Student: How does a small helical binder grip a patch of strands and loops where acidic side chains, an arginine and exposed leucines lie close together? Charges need partners, while nonpolar groups need shelter from water. That is the problem posed by our target, a DNA repair MmcB-related protein from Alphaproteobacteria.

The target sequence is: MTDPHEPPDSGAIAPSPDAPLSSDPVALEILRGTARMLIDAGLTPIAEFTLPNGRRADIAALDRTGILTIIEIKSSLADFRSDQKWPEYAEYCDRFFFAVKPDFPREILPAACGLILADRYGAEILRPAAPAPPLTAARRKVLTLRFARTASLRLAAVIDPGLKARSEAKDI

The starting minibinder, 71 residues long, is: MSEEEKRKAKDELHKLHRIGKIIKYLVEHGLTAAEQFVKTARSLLKKLKKLAPENKELLSFVEDVLKKHDQ

The two are predicted to dock like this:
Amino acid sequence: MTDPHEPPDSGAIAPSPDAPLSSDPVALEILRGTARMLIDAGLTPIAEFTLPNGRRADIAALDRTGILTIIEIKSSLADFRSDQKWPEYAEYCDRFFFAVKPDFPREILPAACGLILADRYGAEILRPAAPAPPLTAARRKVLTLRFARTASLRLAAVIDPGLKARSEAKDI
Amino acid sequence: MSEEEKRKAKDELHKLHRIGKIIKYLVEHGLTAAEQFVKTARSLLKKLKKLAPENKELLSFVEDVLKKHDQ
């Protein structure tokens, strides 16, 4: 019944840290549940937020006072072990969390980081973010503006997909 | 039940299940579950036994988890 020329089924490969969330079904479930929790808590989330250093955070969320939360999704142990860049995100937020599924081996995650358990329907904060110096006023202004422009351009492209190409041509 | 009430009940069932797993993990590792999670689980369990009693496996799972926590 099998074709002898068909390549053997290789094992699952951990997603690259640079791959979009849409290429990782488990990460999408965690994103969905986490975003729901954030909205219910009065925060406004966006996915795949690019920081001034060029790194892309999985989730960024602002509250009404400009407190910035960054959340990194880890879909598997291999995902966590392959991505050691998460400390670079902590400099660009007031609160930092990992978000994982309930069956994730959570003991490997840094104790200094907050912890969210999520499924596709919602999430719970298991451990609050550790105390950290707040963003300086200058850095908060830069990040808030970047957040607003990122969100605005993405909304514009949802309403009119042609705007994406136009904004890229103008380097907005 | 209205469609909104059905949707809220589904959300609460998912929340109850998620919190039940959190408490179960903590009990199995000899850790104390946060009082807020235990209180929420008890409240949702009582409510959902009335509103969604057909979810017997979930409700029984959470009952068992809370019994072990209380021991």

Tutor: All structures and binding changes here are computed predictions, not laboratory measurements. At the start, the binder's first helix makes most of the contacts. Its R18 lies across target D119, G122, A123 and E124, forming salt bridges with the acids, and its K15 also pairs with E124. Binder H14 meets target Y121, binder I19 and I22 rest against target E124, with I22 also covering target L117, and binder Y25 leans on target R106. From the second helix, F37 touches target E124 and L126.

Student: What happens with R18→N, I22→M and Y25→R in the binder?

Tutor: That candidate ranks far worse than the start, and it cannot be placed reliably on the target. Asparagine lacks the charge and reach behind R18's salt bridges, methionine puts a more flexible chain over target L117, and the new arginine could repel target R106. Any of these might contribute, so the mutations cannot be blamed individually.

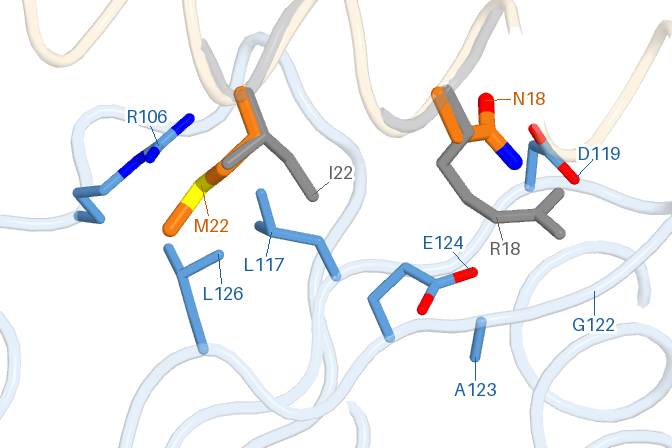
I22→M and R18→N are laid onto the earlier pose, with old side chains gray, new ones orange and target residues, including L117, D119 and E124, blue. Each close-up shows one of several predicted models, with close polar atoms joined by dashes; a bond that most other predictions lack is treated as absent in the text.

Student: What about A9→V, T32→D and A33→D?

Tutor: This candidate outperforms the start in silico and becomes the running best. The pose shifts, and D33, in the loop after the binder's first helix, forms a salt bridge with target R106, whereas the alanine had no lasting contact. Positions 9 and 32 have no consistent partner before or after. The new charge pair is a plausible cause, though it is not isolated.

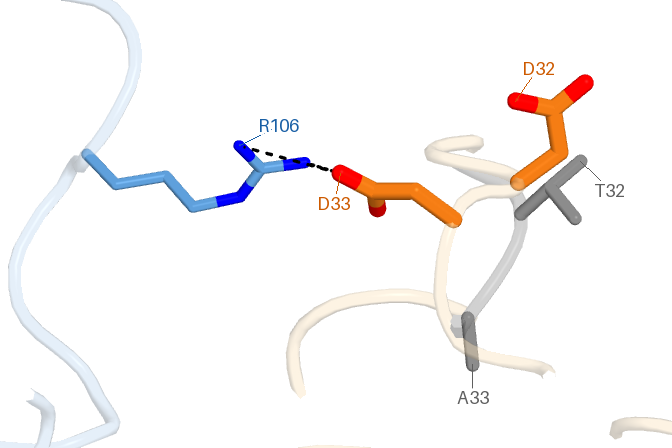
A33→D and T32→D are shown with target R106, the old binder laid onto the new pose.

Student: How do R18→M and L26→I fare on that background?

Tutor: They are predicted to weaken binding greatly, leaving no dependable binding geometry. Methionine keeps a long side chain but cannot form salt bridges with target D119 and E124. Binder L26, in the first helix, only grazes target R106, so losing the arginine seems the likelier cause.

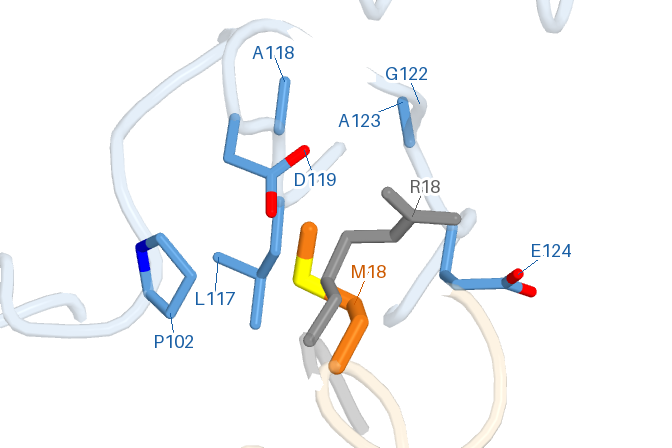
R18→M is shown among target residues including D119, G122, A123 and E124.

Student: And K15→H with D33→W?

Tutor: The pair underperforms badly in silico, and the binder's placement becomes uncertain. In the running best, K15 pairs with target E124 and D33 with target R106. Histidine is shorter than lysine and mostly neutral, while tryptophan is bulky and uncharged, so both attractions are probably lost.

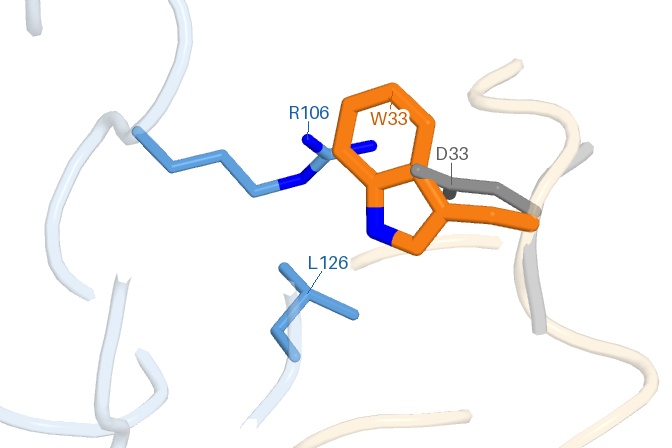
D33→W is laid onto the earlier pose beside target R106 and L126.

Student: What does K50→E do alone?

Tutor: It is predicted to be tolerated, ranking about level with the running best, which stays as it is. This position in the binder's second helix has no regular target contact with either charge, which may be why the reversal matters so little.

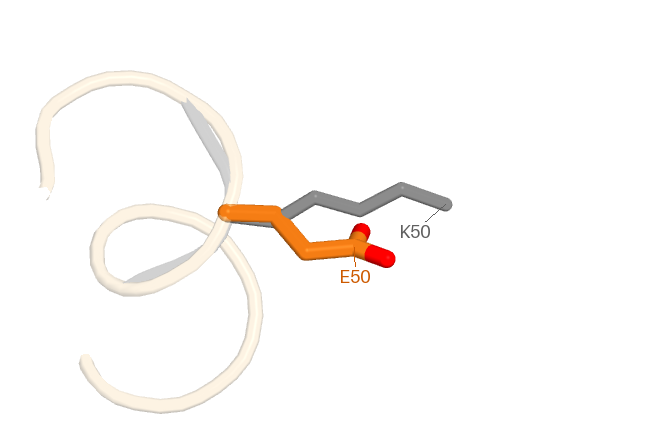
K50→E is shown with the old binder laid onto the new pose and no target residue near enough to draw.

Student: Suppose the mutations are H14→Y and K39→P.

Tutor: Together they are predicted to be advantageous, and both enter the running best. Tyrosine lies against target Y121, as histidine did, while position 39 in the second helix stays out of regular contact. Nearby, binder D33 now touches target L126, and binder Q36 hydrogen-bonds to that leucine's backbone. Proline restricts the backbone and might adjust this end of the helix, but this candidate cannot separate the two mutations.

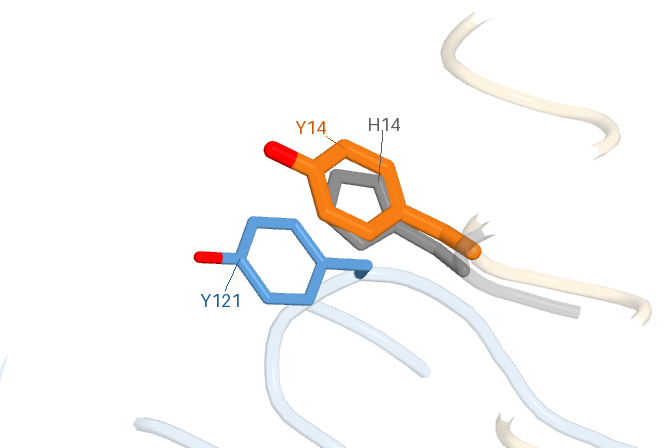
H14→Y is shown next to target Y121.

Student: How about I19→N?

Tutor: That mutation is predicted to be severely damaging, and no convincing complex emerges. Isoleucine sits against target E124, whose side chain has a nonpolar stem beneath its charge. Asparagine is polar and less suited to a helix, so it may spoil that contact, the helix, or both.

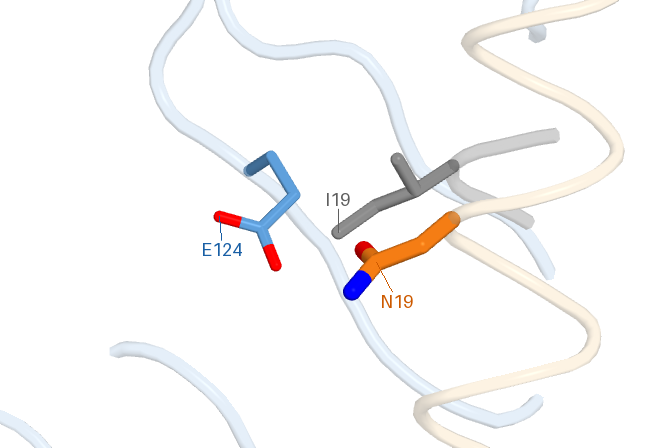
I19→N is shown beside target E124.

Student: What comes of K15→Y, I19→H and I22→L?

Tutor: The candidate ranks far below the running best, with no trustworthy placement. All three original residues contact target E124, and I22 also reaches target P102 and L117. Tyrosine removes a positive charge, histidine introduces a polar ring, and leucine moves a branch point. Disturbing the surroundings of E124 is a reasonable explanation, though each mutation's share is unknown.

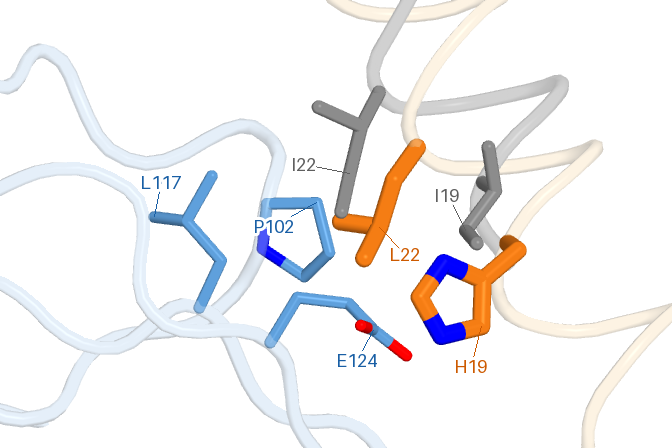
I22→L and I19→H are laid onto the earlier pose near target P102, L117 and E124.

Student: And R18→A together with L31→K?

Tutor: Predicted binding weakens sharply, and the pose is no longer well defined. Alanine can neither span the target from D119 to E124 nor pair with those acids. Binder L31, in the loop, only brushes target R106, but a lysine there could add repulsion.

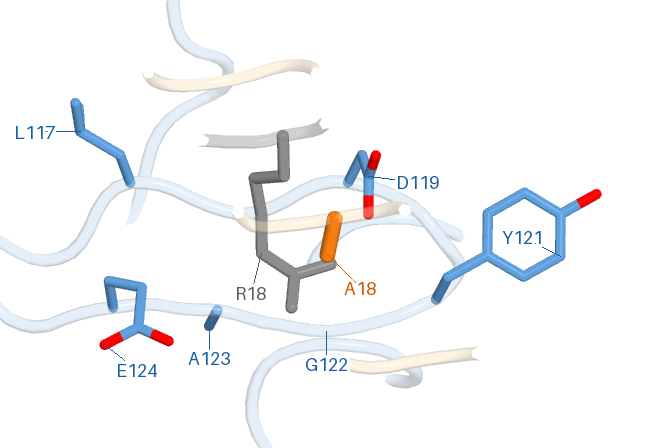
R18→A is shown with target residues including D119, Y121 and E124.

Student: What about Y14→H with K67→E?

Tutor: This ranks about the same, so the running best keeps Y14 and K67. Histidine still meets target Y121, and position 67 in the third helix has no persistent contact either way. That hints that tyrosine contributed little to the earlier gain, although K67→E clouds the comparison.

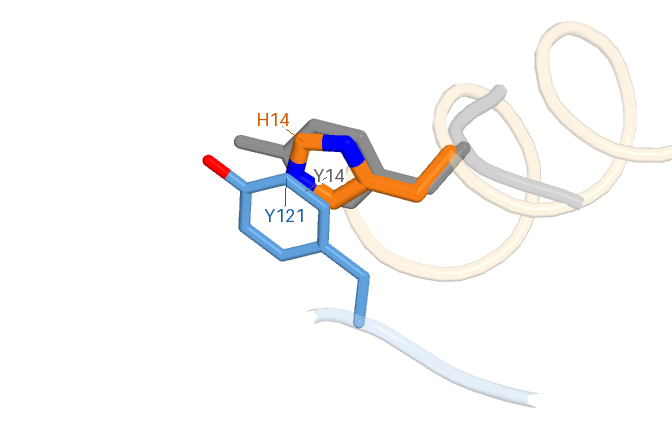
Y14→H is shown against target Y121.

Student: How do D33→E and F37→Y compare with the running best?

Tutor: They underperform by a wide margin in silico. Binder E33 loses the aspartate's salt bridge to target R106 and its contact with target L126. Binder Y37 still touches L126 but leaves target E124, and binder Q36 loses its hydrogen bond. An extra methylene and an extra hydroxyl look modest, yet this region seems sensitive to at least one of them.

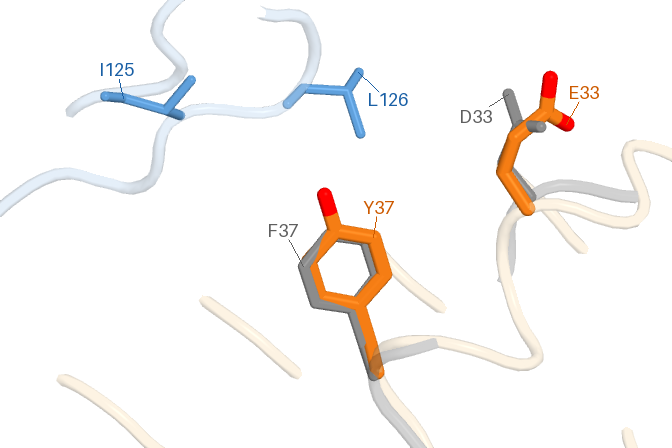
F37→Y and D33→E are shown near target I125 and L126, the old binder laid onto the new pose.

Student: What does R18→K do by itself?

Tutor: It is predicted to be highly damaging, leaving the binder without a reliable docking position. Lysine keeps the positive charge, so charge alone appears insufficient. Arginine's broad, flat guanidinium group donates hydrogen bonds in several directions, which probably lets it engage target D119 and E124 together.

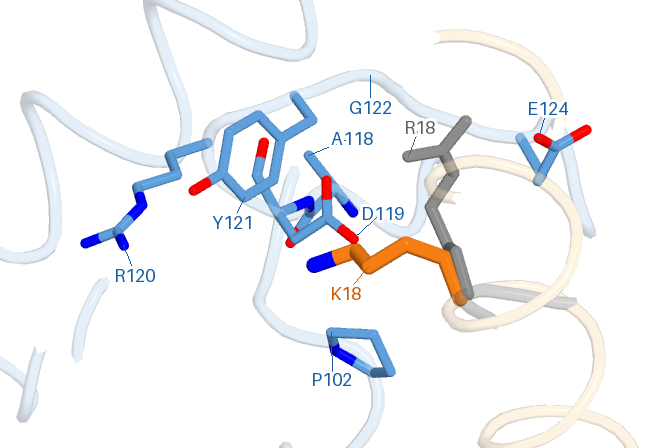
R18→K is laid onto the earlier pose among target residues including D119, G122 and E124.

Student: And Y14→L with I19→L?

Tutor: The pair is predicted to be tolerated, with little change in rank, and is not carried forward. Binder L14 keeps the contact with target Y121, binder L19 keeps that with target E124, and binder K21 gains a salt bridge to target D119. Position 14 apparently need not be aromatic, and position 19 accepts another nonpolar side chain of similar size.

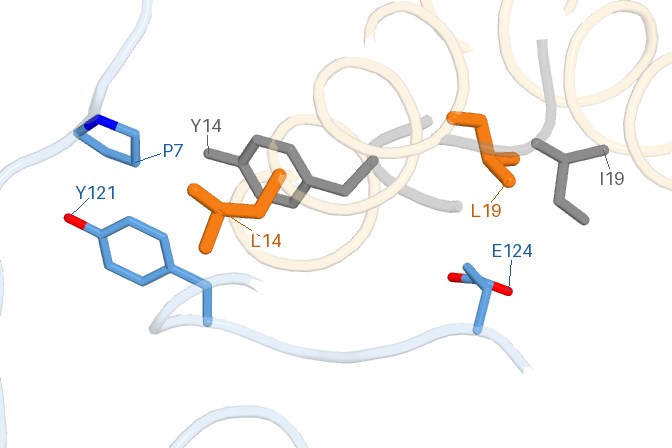
Y14→L and I19→L are shown with target P7, Y121 and E124.

Student: What happens with I19→G and L31→G?

Tutor: That candidate ranks much worse, and its position on the target is unresolved. Glycine removes both the side chain resting on target E124 and the slight contact with target R106. It may also loosen the first helix and the loop. This fits a need for nonpolar bulk at position 19, without isolating it.

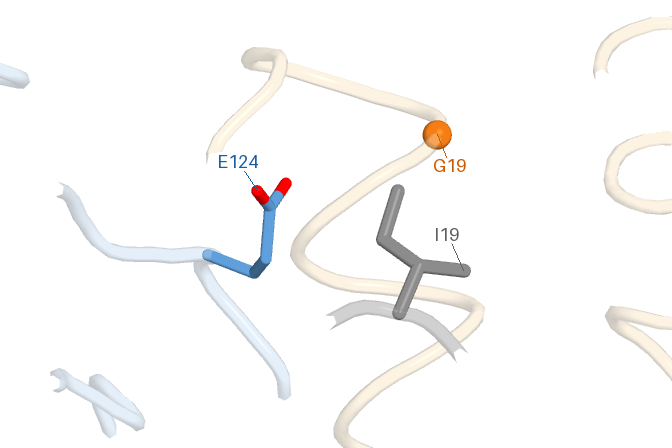
I19→G is laid onto the earlier pose beside target E124.

Student: How does L26→D fare?

Tutor: It is predicted to strengthen binding greatly and joins the running best. Leucine only skims target R106 and L126, whereas aspartate forms a salt bridge with R106. Elsewhere on the binder's first helix, K21 gains contact with target P102, the I22 backbone hydrogen-bonds to target R106, and Y25 hydrogen-bonds to target E107. As the sole mutation, it earns the credit, probably because pairing with the arginine helps seat this end of the helix.

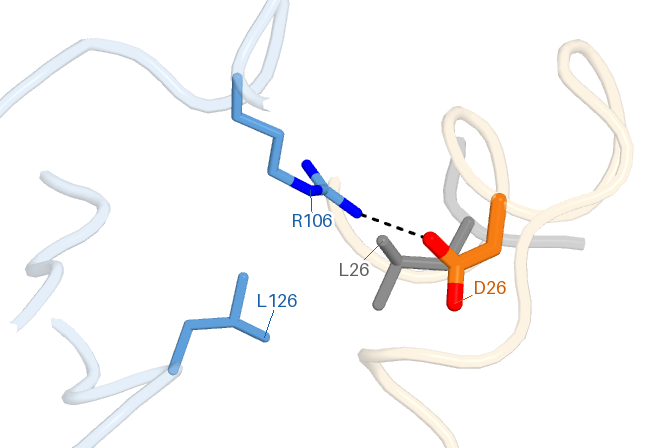
L26→D is shown with target R106 and L126.

Student: Which design is best overall?

Tutor: That last candidate, which carries A9→V, H14→Y, L26→D, T32→D, A33→D and K39→P. It ranks far better than the start, and its interface is predicted with confidence.

Its sequence is: MSEEEKRKVKDELYKLHRIGKIIKYDVEHGLDDAEQFVPTARSLLKKLKKLAPENKELLSFVEDVLKKHDQ

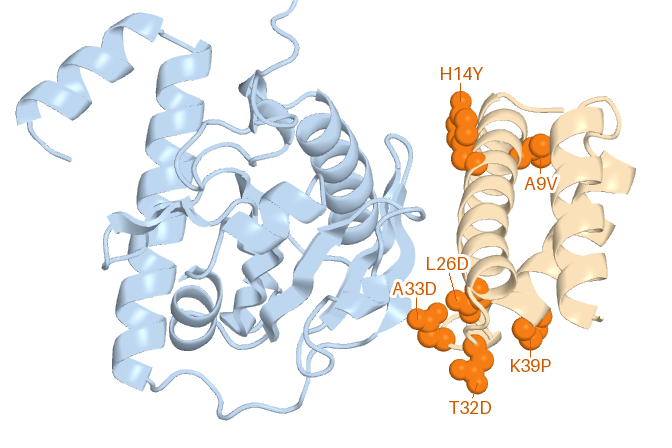
The final complex is shown with the target pale blue, the binder pale orange and side chains that differ from the start as orange spheres.

Student: So what does this target want from a binder?

Tutor: The predictions favor matching each charged region with its opposite. Facing target D119 and E124, they favor arginine specifically at binder position 18, supported by K15 and K21. Facing target R106, they favor aspartate at binder position 26 and probably at 33, where the evidence comes only from combined mutations.

Around those charges, they favor a nonpolar side chain such as isoleucine or leucine at binder position 19. Binder I22, Y25 and F37 supply further packing and Q36 a hydrogen bond to the target backbone, though none is tested alone. Position 14 accepts histidine, tyrosine or leucine. The predictions argue against replacing R18, even with lysine, against polar residues or glycine at 19, and, less directly, against removing the charge at 15 or enlarging the side chains at 33 and 37.